# Mutating a nanobody against a Lactobacillus Tad2 protein

The target was a Lactobacillus protein of the Thoeris anti-defense Tad2 family, possibly a single domain of it. The site addressed by the binder, a nanobody, combined aromatic side chains on strands, neighboring loops, a short helical stretch, and a helix near the C-terminus.

Target sequence: MDKDMGINQAAKKAFQKDCYIQRKSKKDSDIVFYPTNSPSHIEIWSMKKEKMIMPNWNPKLDDLVATDWQLIKKESDPIKRVLSKIIN

Starting nanobody sequence: EVQLVESGGGLVQTGDSLRLSCAASGSINISLRVAWFRQAPGKQRELVARVSDDDSTKYADFAKVRFTISRDTAKQTVYLQMSSLRPEDTAVYYCAVFRIRGHYWGQGTQVTVSS

This is the structural model for those sequences.
Amino acid sequence: MDKDMGINQAAKKAFQKDCYIQRKSKKDSDIVFYPTNSPSHIEIWSMKKEKMIMPNWNPKLDDLVATDWQLIKKESDPIKRVLSKIIN
Amino acid sequence: EVQLVESGGGLVQTGDSLRLSCAASGSINISLRVAWFRQAPGKQRELVARVSDDDSTKYADFAKVRFTISRDTAKQTVYLQMSSLRPEDTAVYYCAVFRIRGHYWGQGTQVTVSS
Repeated sequence: MDKDMGINQAAKKAFQKDCYIQRKSKKDSDIVFYPTNSPSHIEIWSMKKEKMIMPNWNPKLDDLVATDWQLIKKESDPIKRVLSKIIN
Repeated sequence: EVQLVESGGGLVQTGDSLRLSCAASGSINISLRVAWFRQAPGKQRELVARVSDDDSTKYADFAKVRFTISRDTAKQTVYLQMSSLRPEDTAVYYCAVFRIRGHYWGQGTQVTVSS
């Protein structure tokens, strides 16, 4: 996807689509960001561990002005976790 | 703040059809991951049908032919069309929306199918 996206557009779309954001320049990083409209603000997540590392991400200026943000979907399906709990 | 409300249940006879609706209020986005579940008394809640965020669908074996899940994003409503109903379909039917940070259930709507 060759679409240029600033953080405002990326965060809004990710909140609506329930997914993460990441800079394309950081595509090999395990770290992704999960936008919320809550006191946790934007959360820092590990993709490999599938868990929040820290709330309240404090972005650098470079992040705020970047245009290489992309949406990142969670690797495991959230429905499958709920299905396994209900079945068990 | 955020609610899912099922409707359309009732008492029907074997062979009848029903359409269940699930209205989302607040900021719930039903274009995400939605599903219908059902629970008969004394049994575990079980999946009936689901729609993923890429619009792909999946059905339990008992529902494959007789039931259809759909959604209308303009109305923020999810549907379950049920046909050829049988007494074993008697249950409380729940809709659900799934997020990375949790999930939402409605209160359920009772479907009772008499023989």

Numbering runs sequentially along each chain and follows no antibody scheme. All structures and outcomes here were predicted by computation, and none was tested experimentally.

At the start, the binder's CDR3 placed I100 among target D18, Y20, Y34, W45 and K74, while its R101 formed a salt bridge with target E43. CDR1 met target residues 16 to 18. Binder F98 and H103, together with framework residues F37, L47 and W105, covered a hydrophobic patch made of target I79, V82, L83 and I86. Each design was made from, and compared with, the best one so far, called the template.

## Design 1: R101G+H103V

The R101G+H103V variant was predicted to engage the target more strongly than the starting nanobody did. In CDR3, R101 had lain against target Y34 and W45 and paired with E43, whereas glycine only grazed Y20 and W45. Valine kept the histidine's contact with target V82, a good nonpolar match.

The binder shifted, bringing its S27 against target N37 and S38. Removing a bulky side chain may have allowed a fit worth more than the lost salt bridge, although neither mutation was tested alone. This design became the template.

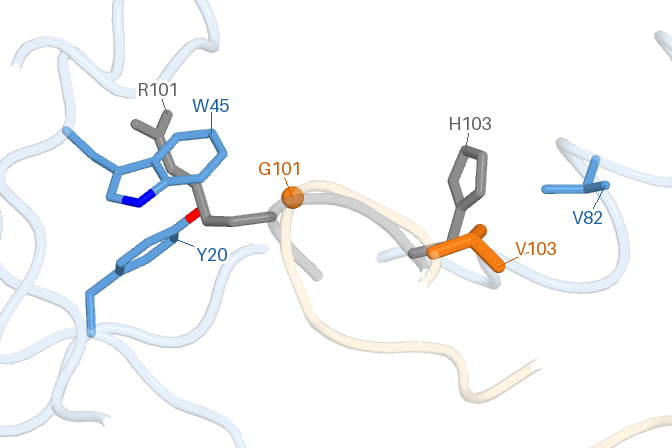
R101G+H103V near target Y20, W45 and V82, with the old binder overlaid on the new pose, old side chains in gray, new ones in orange and target residues in blue. Only one of the repeated predictions is pictured each time, with dashes for its possible hydrogen bonds; the discussion ignores those that don't recur across predictions.

## Design 2: I100S+V103L

Introduced into the binder, I100S+V103L severely compromised the predicted affinity. No reliable pose emerged. Binder I100 had nestled among target D18, Y20, Y34, K73 and K74, and a small, polar serine would plausibly leave that surface poorly covered. The larger leucine at binder position 103, beside target V82, may also have contributed.

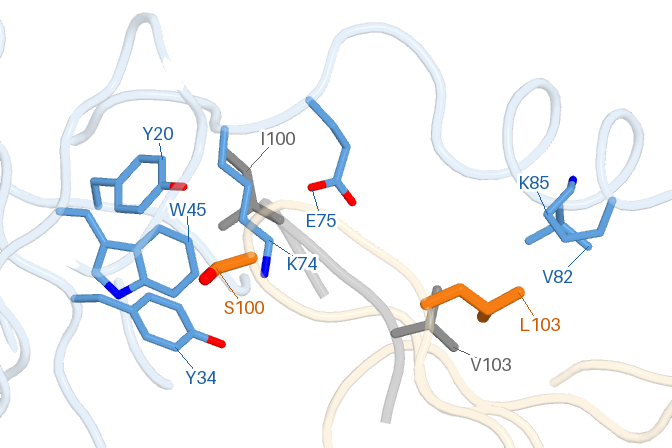
I100S+V103L with target Y20, Y34, W45, K74 and V82.

## Design 3: N29S+R99H

When N29S+R99H was modeled, the complex was greatly destabilized. In the template, binder N29 had hydrogen-bonded to the backbone of target F15 and Q16, and binder R99 had rested on target Y34 and paired with E43. Histidine, shorter and mostly neutral, would probably not sustain that salt bridge, but the variant's placement was too uncertain to tell.

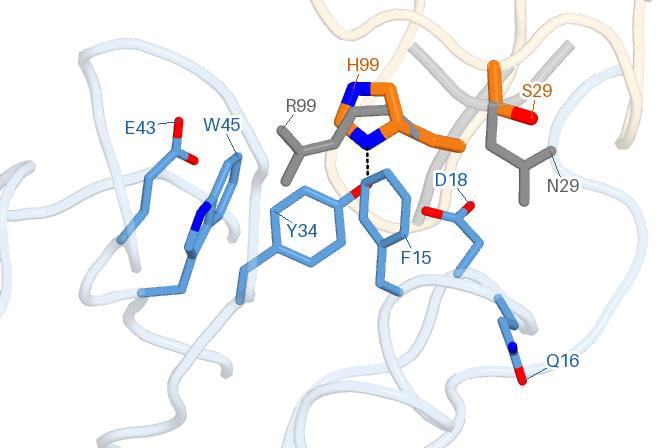
N29S+R99H with target F15, Q16, Y34 and E43.

## Design 4: R33N+S52N+G101R+V103H

R33N+S52N+G101R+V103H left the binder's predicted hold much looser than the template's. Binder N33 still touched target I79, and position 52 in CDR2 had no lasting contact before or after. The other two mutations reversed design 1, and binder R101 recovered its contacts with target Y34, E43 and W45. The pose moved, and binder S27 left target N37 and S38. Regaining a salt bridge thus did not guarantee a better design.

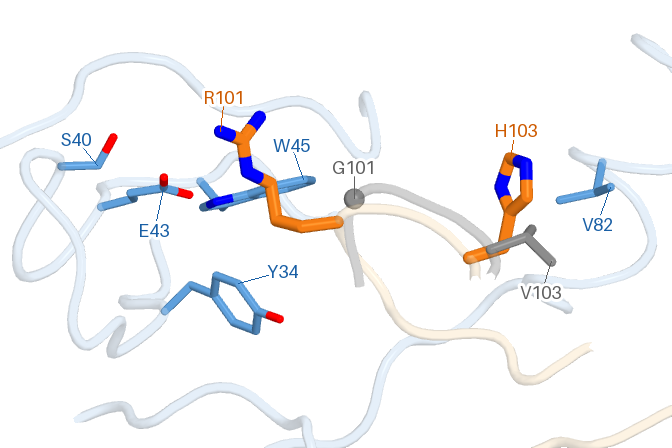
G101R+V103H near target Y34, E43, W45 and V82, with the old binder overlaid on the new pose.

## Design 5: N29T+S52L

The N29T+S52L variant was computed to engage the target less strongly than the template did. Threonine lost the asparagine's hydrogen bonds to the backbone of target F15 and Q16, while leucine merely brushed target I79. The pose also shifted, so the cost may have come from a wider rearrangement of CDR1, whose S27 and L32 both lost contacts.

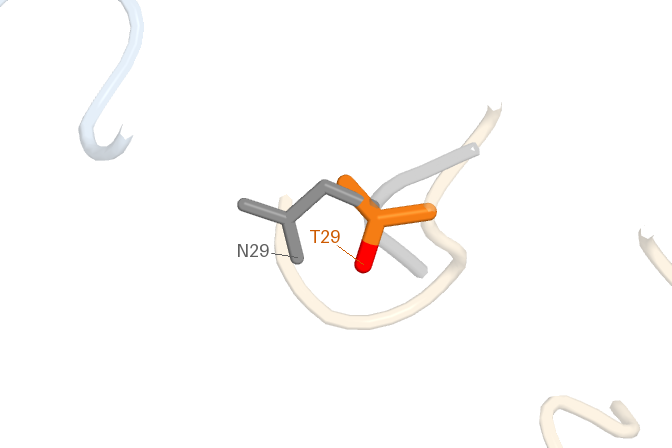
N29T, with the old binder overlaid on the new pose and no target residue near enough to draw.

## Design 6: F98I+I100V

Introducing F98I+I100V improved the predicted affinity. Isoleucine covered target P78, I79 and V82, as phenylalanine had. Valine gave up target K73 and K74 but stayed against D18, Y20 and Y34, and its backbone now bonded to target R81 as well as D18. Binder R33 also regained a salt bridge with target D18.

Smaller side chains that were still hydrophobic may have let CDR3 settle closer to the helix. Both mutations joined R101G+H103V in the template.

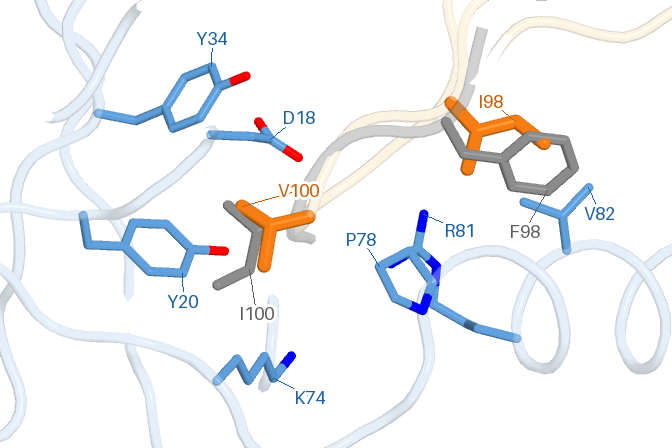
F98I+I100V with target D18, Y20, Y34, P78, R81 and V82.

## Design 7: R99V+G101S

Modeling R99V+G101S gave a far less stable complex. Binder R99 had lain on target Y34, paired with E43 and bonded through its backbone to R81, whereas valine touched only target D18. Serine reached target Y34, but CDR1 lost contacts with target F15 and N37. Either the missing charge or the loss of glycine's flexibility could have been responsible.

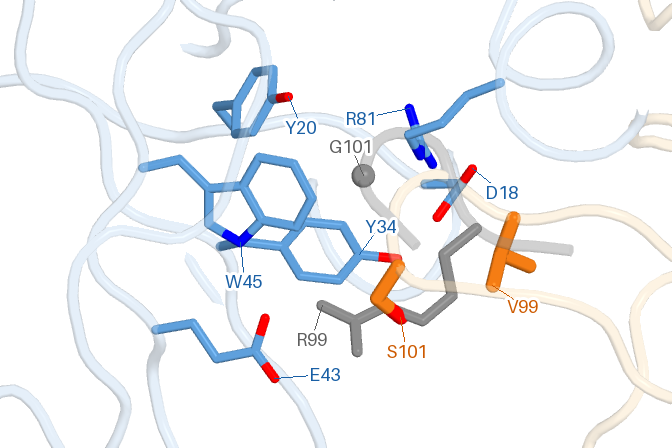
R99V+G101S with target D18, Y34, E43 and R81.

## Design 8: R50M+I98M

R50M+I98M loosened the predicted hold considerably. At position 50 in CDR2, methionine preserved the contact with target I79. At position 98, it kept target I79 but lost P78 and V82, and the backbone bonds from binder R99 and G102 to target R81 disappeared. A flexible, unbranched side chain perhaps braced CDR3 against the helix less well than isoleucine had.

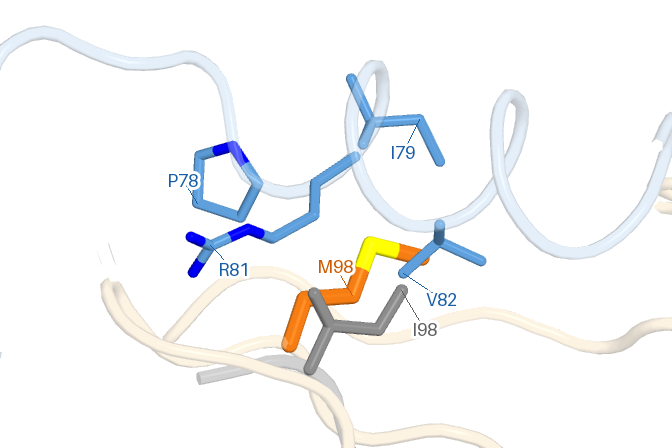
I98M with target P78, I79, R81 and V82.

## Design 9: S27L+G102D

The S27L+G102D variant was predicted to engage the target far less strongly than the template did. Binder position 27 moved from target N37 and S38 to K12, F15 and Q16. Aspartate at 102 lost the glycine's backbone bond to target R81 and only skimmed Y34 and T36. Glycine adopts backbone angles that other residues resist, so replacing it may have distorted CDR3.

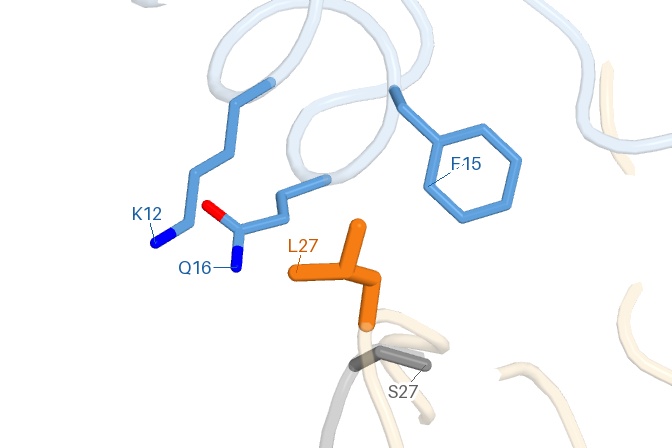
S27L near target K12, F15 and Q16, with the old binder overlaid on the new pose.

## Design 10: R33P+I98L+V100I+G101R

With R33P+I98L+V100I+G101R introduced, the computed affinity fell sharply. Proline removed the salt bridge from CDR1 to target D18, while leucine and isoleucine largely kept their predecessors' partners. Binder R101 again reached target Y34, W45 and E43, and CDR1 again lost target F15 and N37. As in design 4, arginine may have won local contacts at the expense of the overall fit, though the rigid proline was another suspect.

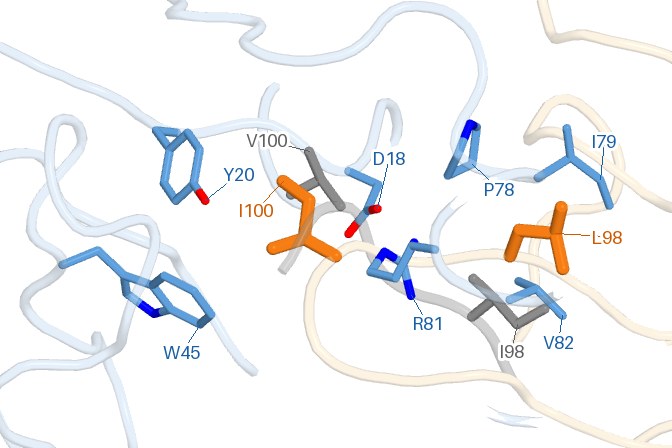
I98L+V100I with target D18, Y20, W45, P78, I79 and V82.

## Design 11: R33V+I98W+R99L+G101D

When R33V+I98W+R99L+G101D was modeled, the complex was severely destabilized. The binder could not be placed with confidence. It had lost the arginines that paired with target D18 and E43, gained a negative charge near those acids, and acquired a bulky ring where I98 had met the helix. Any of these could have hurt.

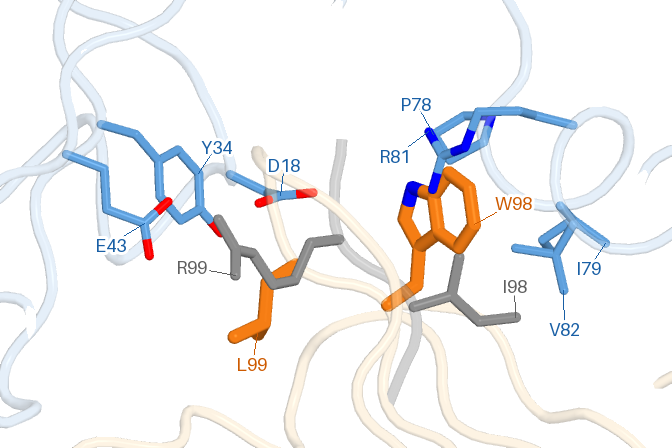
I98W+R99L overlaid on the earlier design's pose, near target Y34, E43, P78, I79 and V82.

## Design 12: R33K+G101D

R33K+G101D left the modeled grip much weaker. Again there was no trustworthy pose to inspect. Lysine retained the charge that binder R33 had offered target D18, though not its hydrogen-bonding geometry. Aspartate was the more drastic change, since a carboxylate would be costly to bury where glycine had skirted target Y20 and W45.

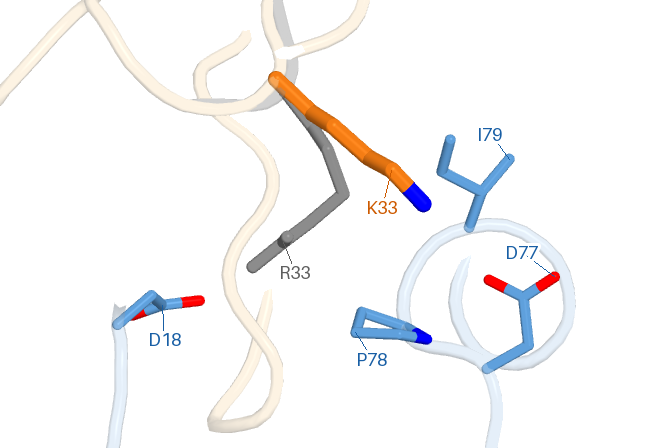
R33K overlaid on the earlier design's pose, near target D18, D77, P78 and I79.

## Design 13: R99Y+V100H

The R99Y+V100H variant was predicted to bind less strongly than the template. Tyrosine traded the arginine's contacts with target Y34, E43 and R81 for F15 and D18. Histidine added hydrogen bonds to target Y20 and R81 and reached W45, K74 and P78 as the pose shifted. These gains may not have repaid the loss of arginine and the cost of stripping water from a polar ring.

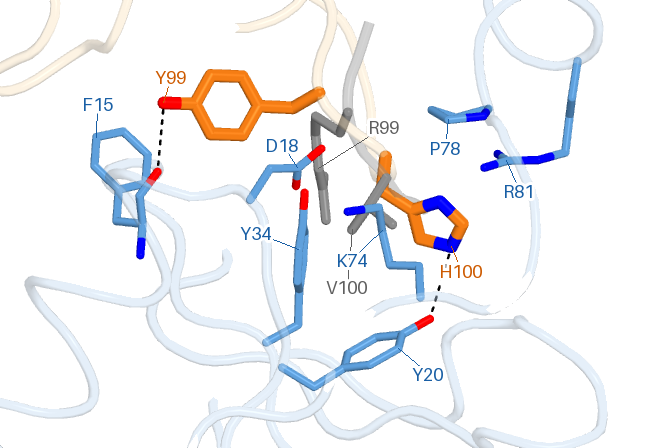
R99Y+V100H with target F15, D18, Y20, Y34 and R81.

## Design 14: R50Y+Y104V

Introduced into the binder, R50Y+Y104V roughly conserved the predicted affinity. The new tyrosine stayed on target I79 and added a hydrogen bond to D77, while binder position 104 lost only a glancing contact with target T36. Elsewhere, binder R99 lost its bonds to target E43 and R81. Gains and losses apparently balanced, and the template was not replaced.

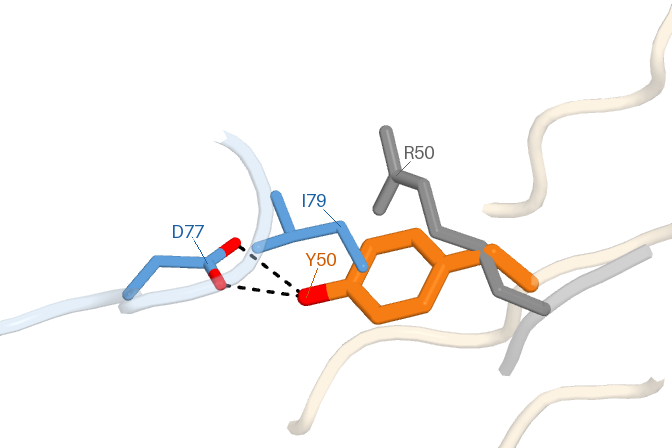
R50Y with target D77 and I79.

## Design 15: R50G+G101F

Modeling R50G+G101F strongly destabilized the complex. No dependable pose was found. Glycine removed the binder side chain that had covered target I79, and phenylalanine may have crowded the tip of CDR3 beside target Y20, W45 and R81.

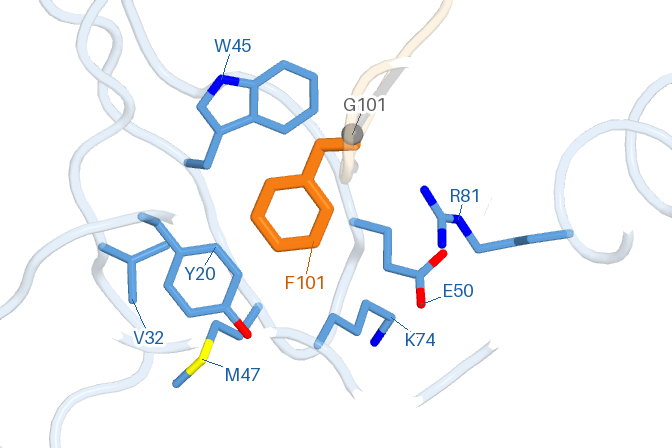
G101F with target Y20, V32, W45, M47 and R81.

## Design 16: I98T+R99K+V100Y+G102H

I98T+R99K+V100Y+G102H made the expected hold far looser. The binder's position was left unresolved. Its I98 and V100 had supplied compact hydrophobic surfaces, and the backbones of its R99, V100 and G102 had bonded to target R81. Changing polarity and size across so much of CDR3 probably disrupted that arrangement.

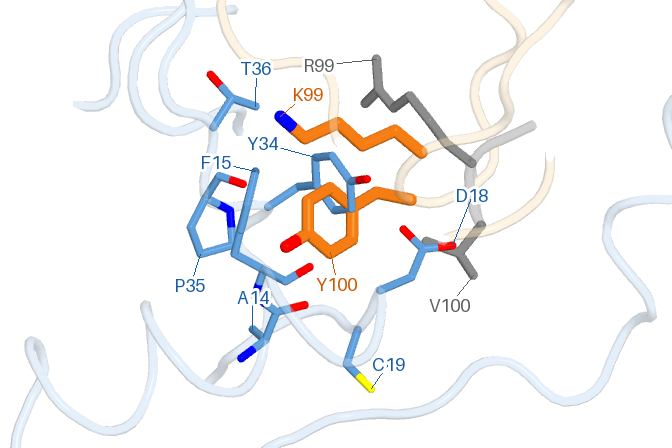
R99K+V100Y overlaid on the earlier design's pose, near target F15, D18, C19 and Y34.

## Design 17: S52Q+G102D

The S52Q+G102D variant engaged the target much less strongly in the prediction than the template did. Binder position 52 only exchanged a faint contact with target I79 for one with D77. As in design 9, binder D102 lost the backbone bond to target R81, and it formed no salt bridge in return. The repetition pointed toward G102D, without isolating it.

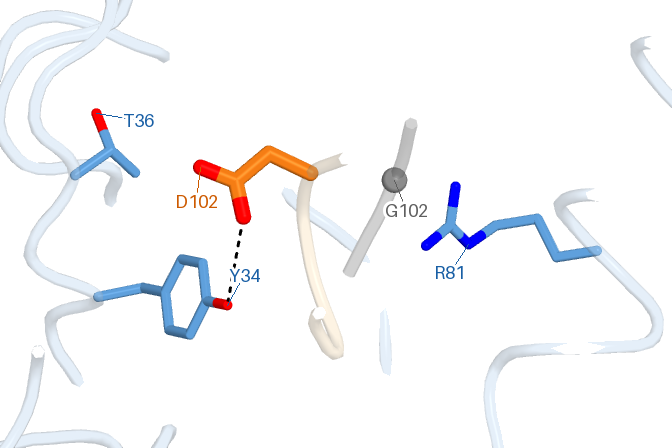
G102D with target Y34, T36 and R81.

## Design 18: V100I+G101R

Introducing V100I+G101R greatly reduced the predicted affinity. Isoleucine kept the valine's contacts and added target C19. Binder R101 paired with target E43, but binder R99 lost that same partner, and binder G102 lost its bond to target R81. The new arginine seemed the likelier cause, having taken over an existing salt bridge while disturbing the loop.

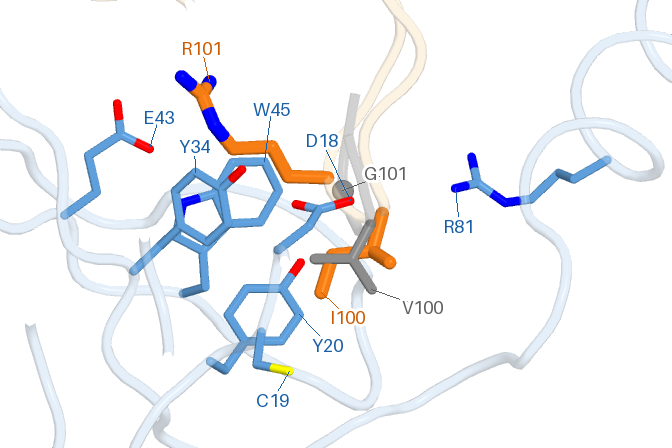
V100I+G101R with target D18, C19, Y34, E43, W45 and R81.

## Design 19: N29S+R33M+K58E+V100L

When N29S+R33M+K58E+V100L was modeled, the complex was stabilized. Leucine kept target D18, Y20 and Y34 and extended to C19, K73 and E75, though its backbone no longer bonded to R81. In CDR1, serine let go of target F15, and methionine kept target P78 without the salt bridge to D18. Binder position 58 made no persistent contact with either charge.

The pose shifted, bringing framework F37 onto target I79 and V82, and framework L47 onto target I79. Better hydrophobic packing may have outweighed the lost polar bonds, but no single mutation could be credited. All four were kept.

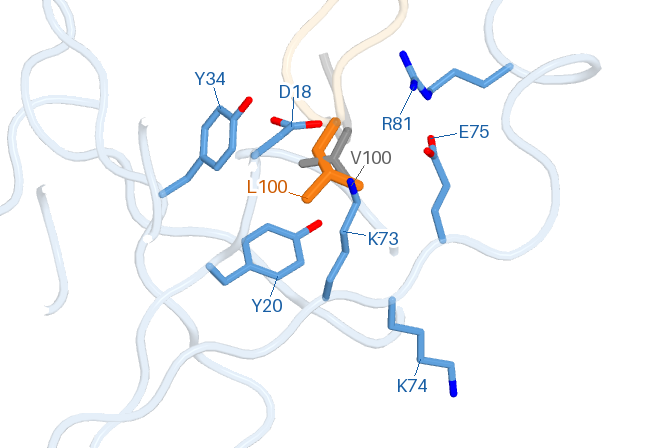
V100L with target D18, Y20, Y34, K73 and E75.

## The resulting binder

Design 19 was the best overall, with far better predicted binding than the starting nanobody. It carried N29S+R33M+K58E+F98I+I100L+R101G+H103V.

Final sequence: EVQLVESGGGLVQTGDSLRLSCAASGSISISLMVAWFRQAPGKQRELVARVSDDDSTEYADFAKVRFTISRDTAKQTVYLQMSSLRPEDTAVYYCAVIRLGGVYWGQGTQVTVSS

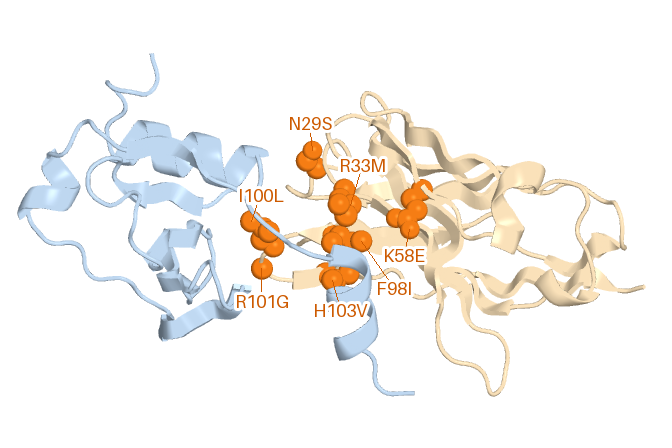
The whole final complex, with the target in pale blue, the binder in pale orange and side chains that differ from the start as orange spheres.

## What this target wants from a binder

The predictions favored an interface carried by CDR3 and the adjoining framework. Binder position 100 did best with an aliphatic side chain against target Y20 and Y34, leucine in the best design, and with its backbone bonded to target D18. Designs with serine, histidine or tyrosine there fared worse. The target's patch of I79, V82, L83 and I86 favored hydrophobic partners, supplied by binder I98 and V103 and framework F37, L47 and W105.

The predictions also favored arginine at binder position 99 and glycines at 101 and 102. Every design that replaced one of these lost ground, although each carried other mutations too. In the final complex, the backbones of binder R99 and G101 bonded to target R81 and Y34 respectively, suggesting that loop shape mattered alongside side-chain chemistry.

The polar contacts of binder positions 29 and 33 were dispensable in the best design, and positions 50 and 104 tolerated a joint change. The changes the predictions argued against were adding bulk or charge at binder 101 and 102, and gaining a salt bridge at the expense of the fit of CDR3.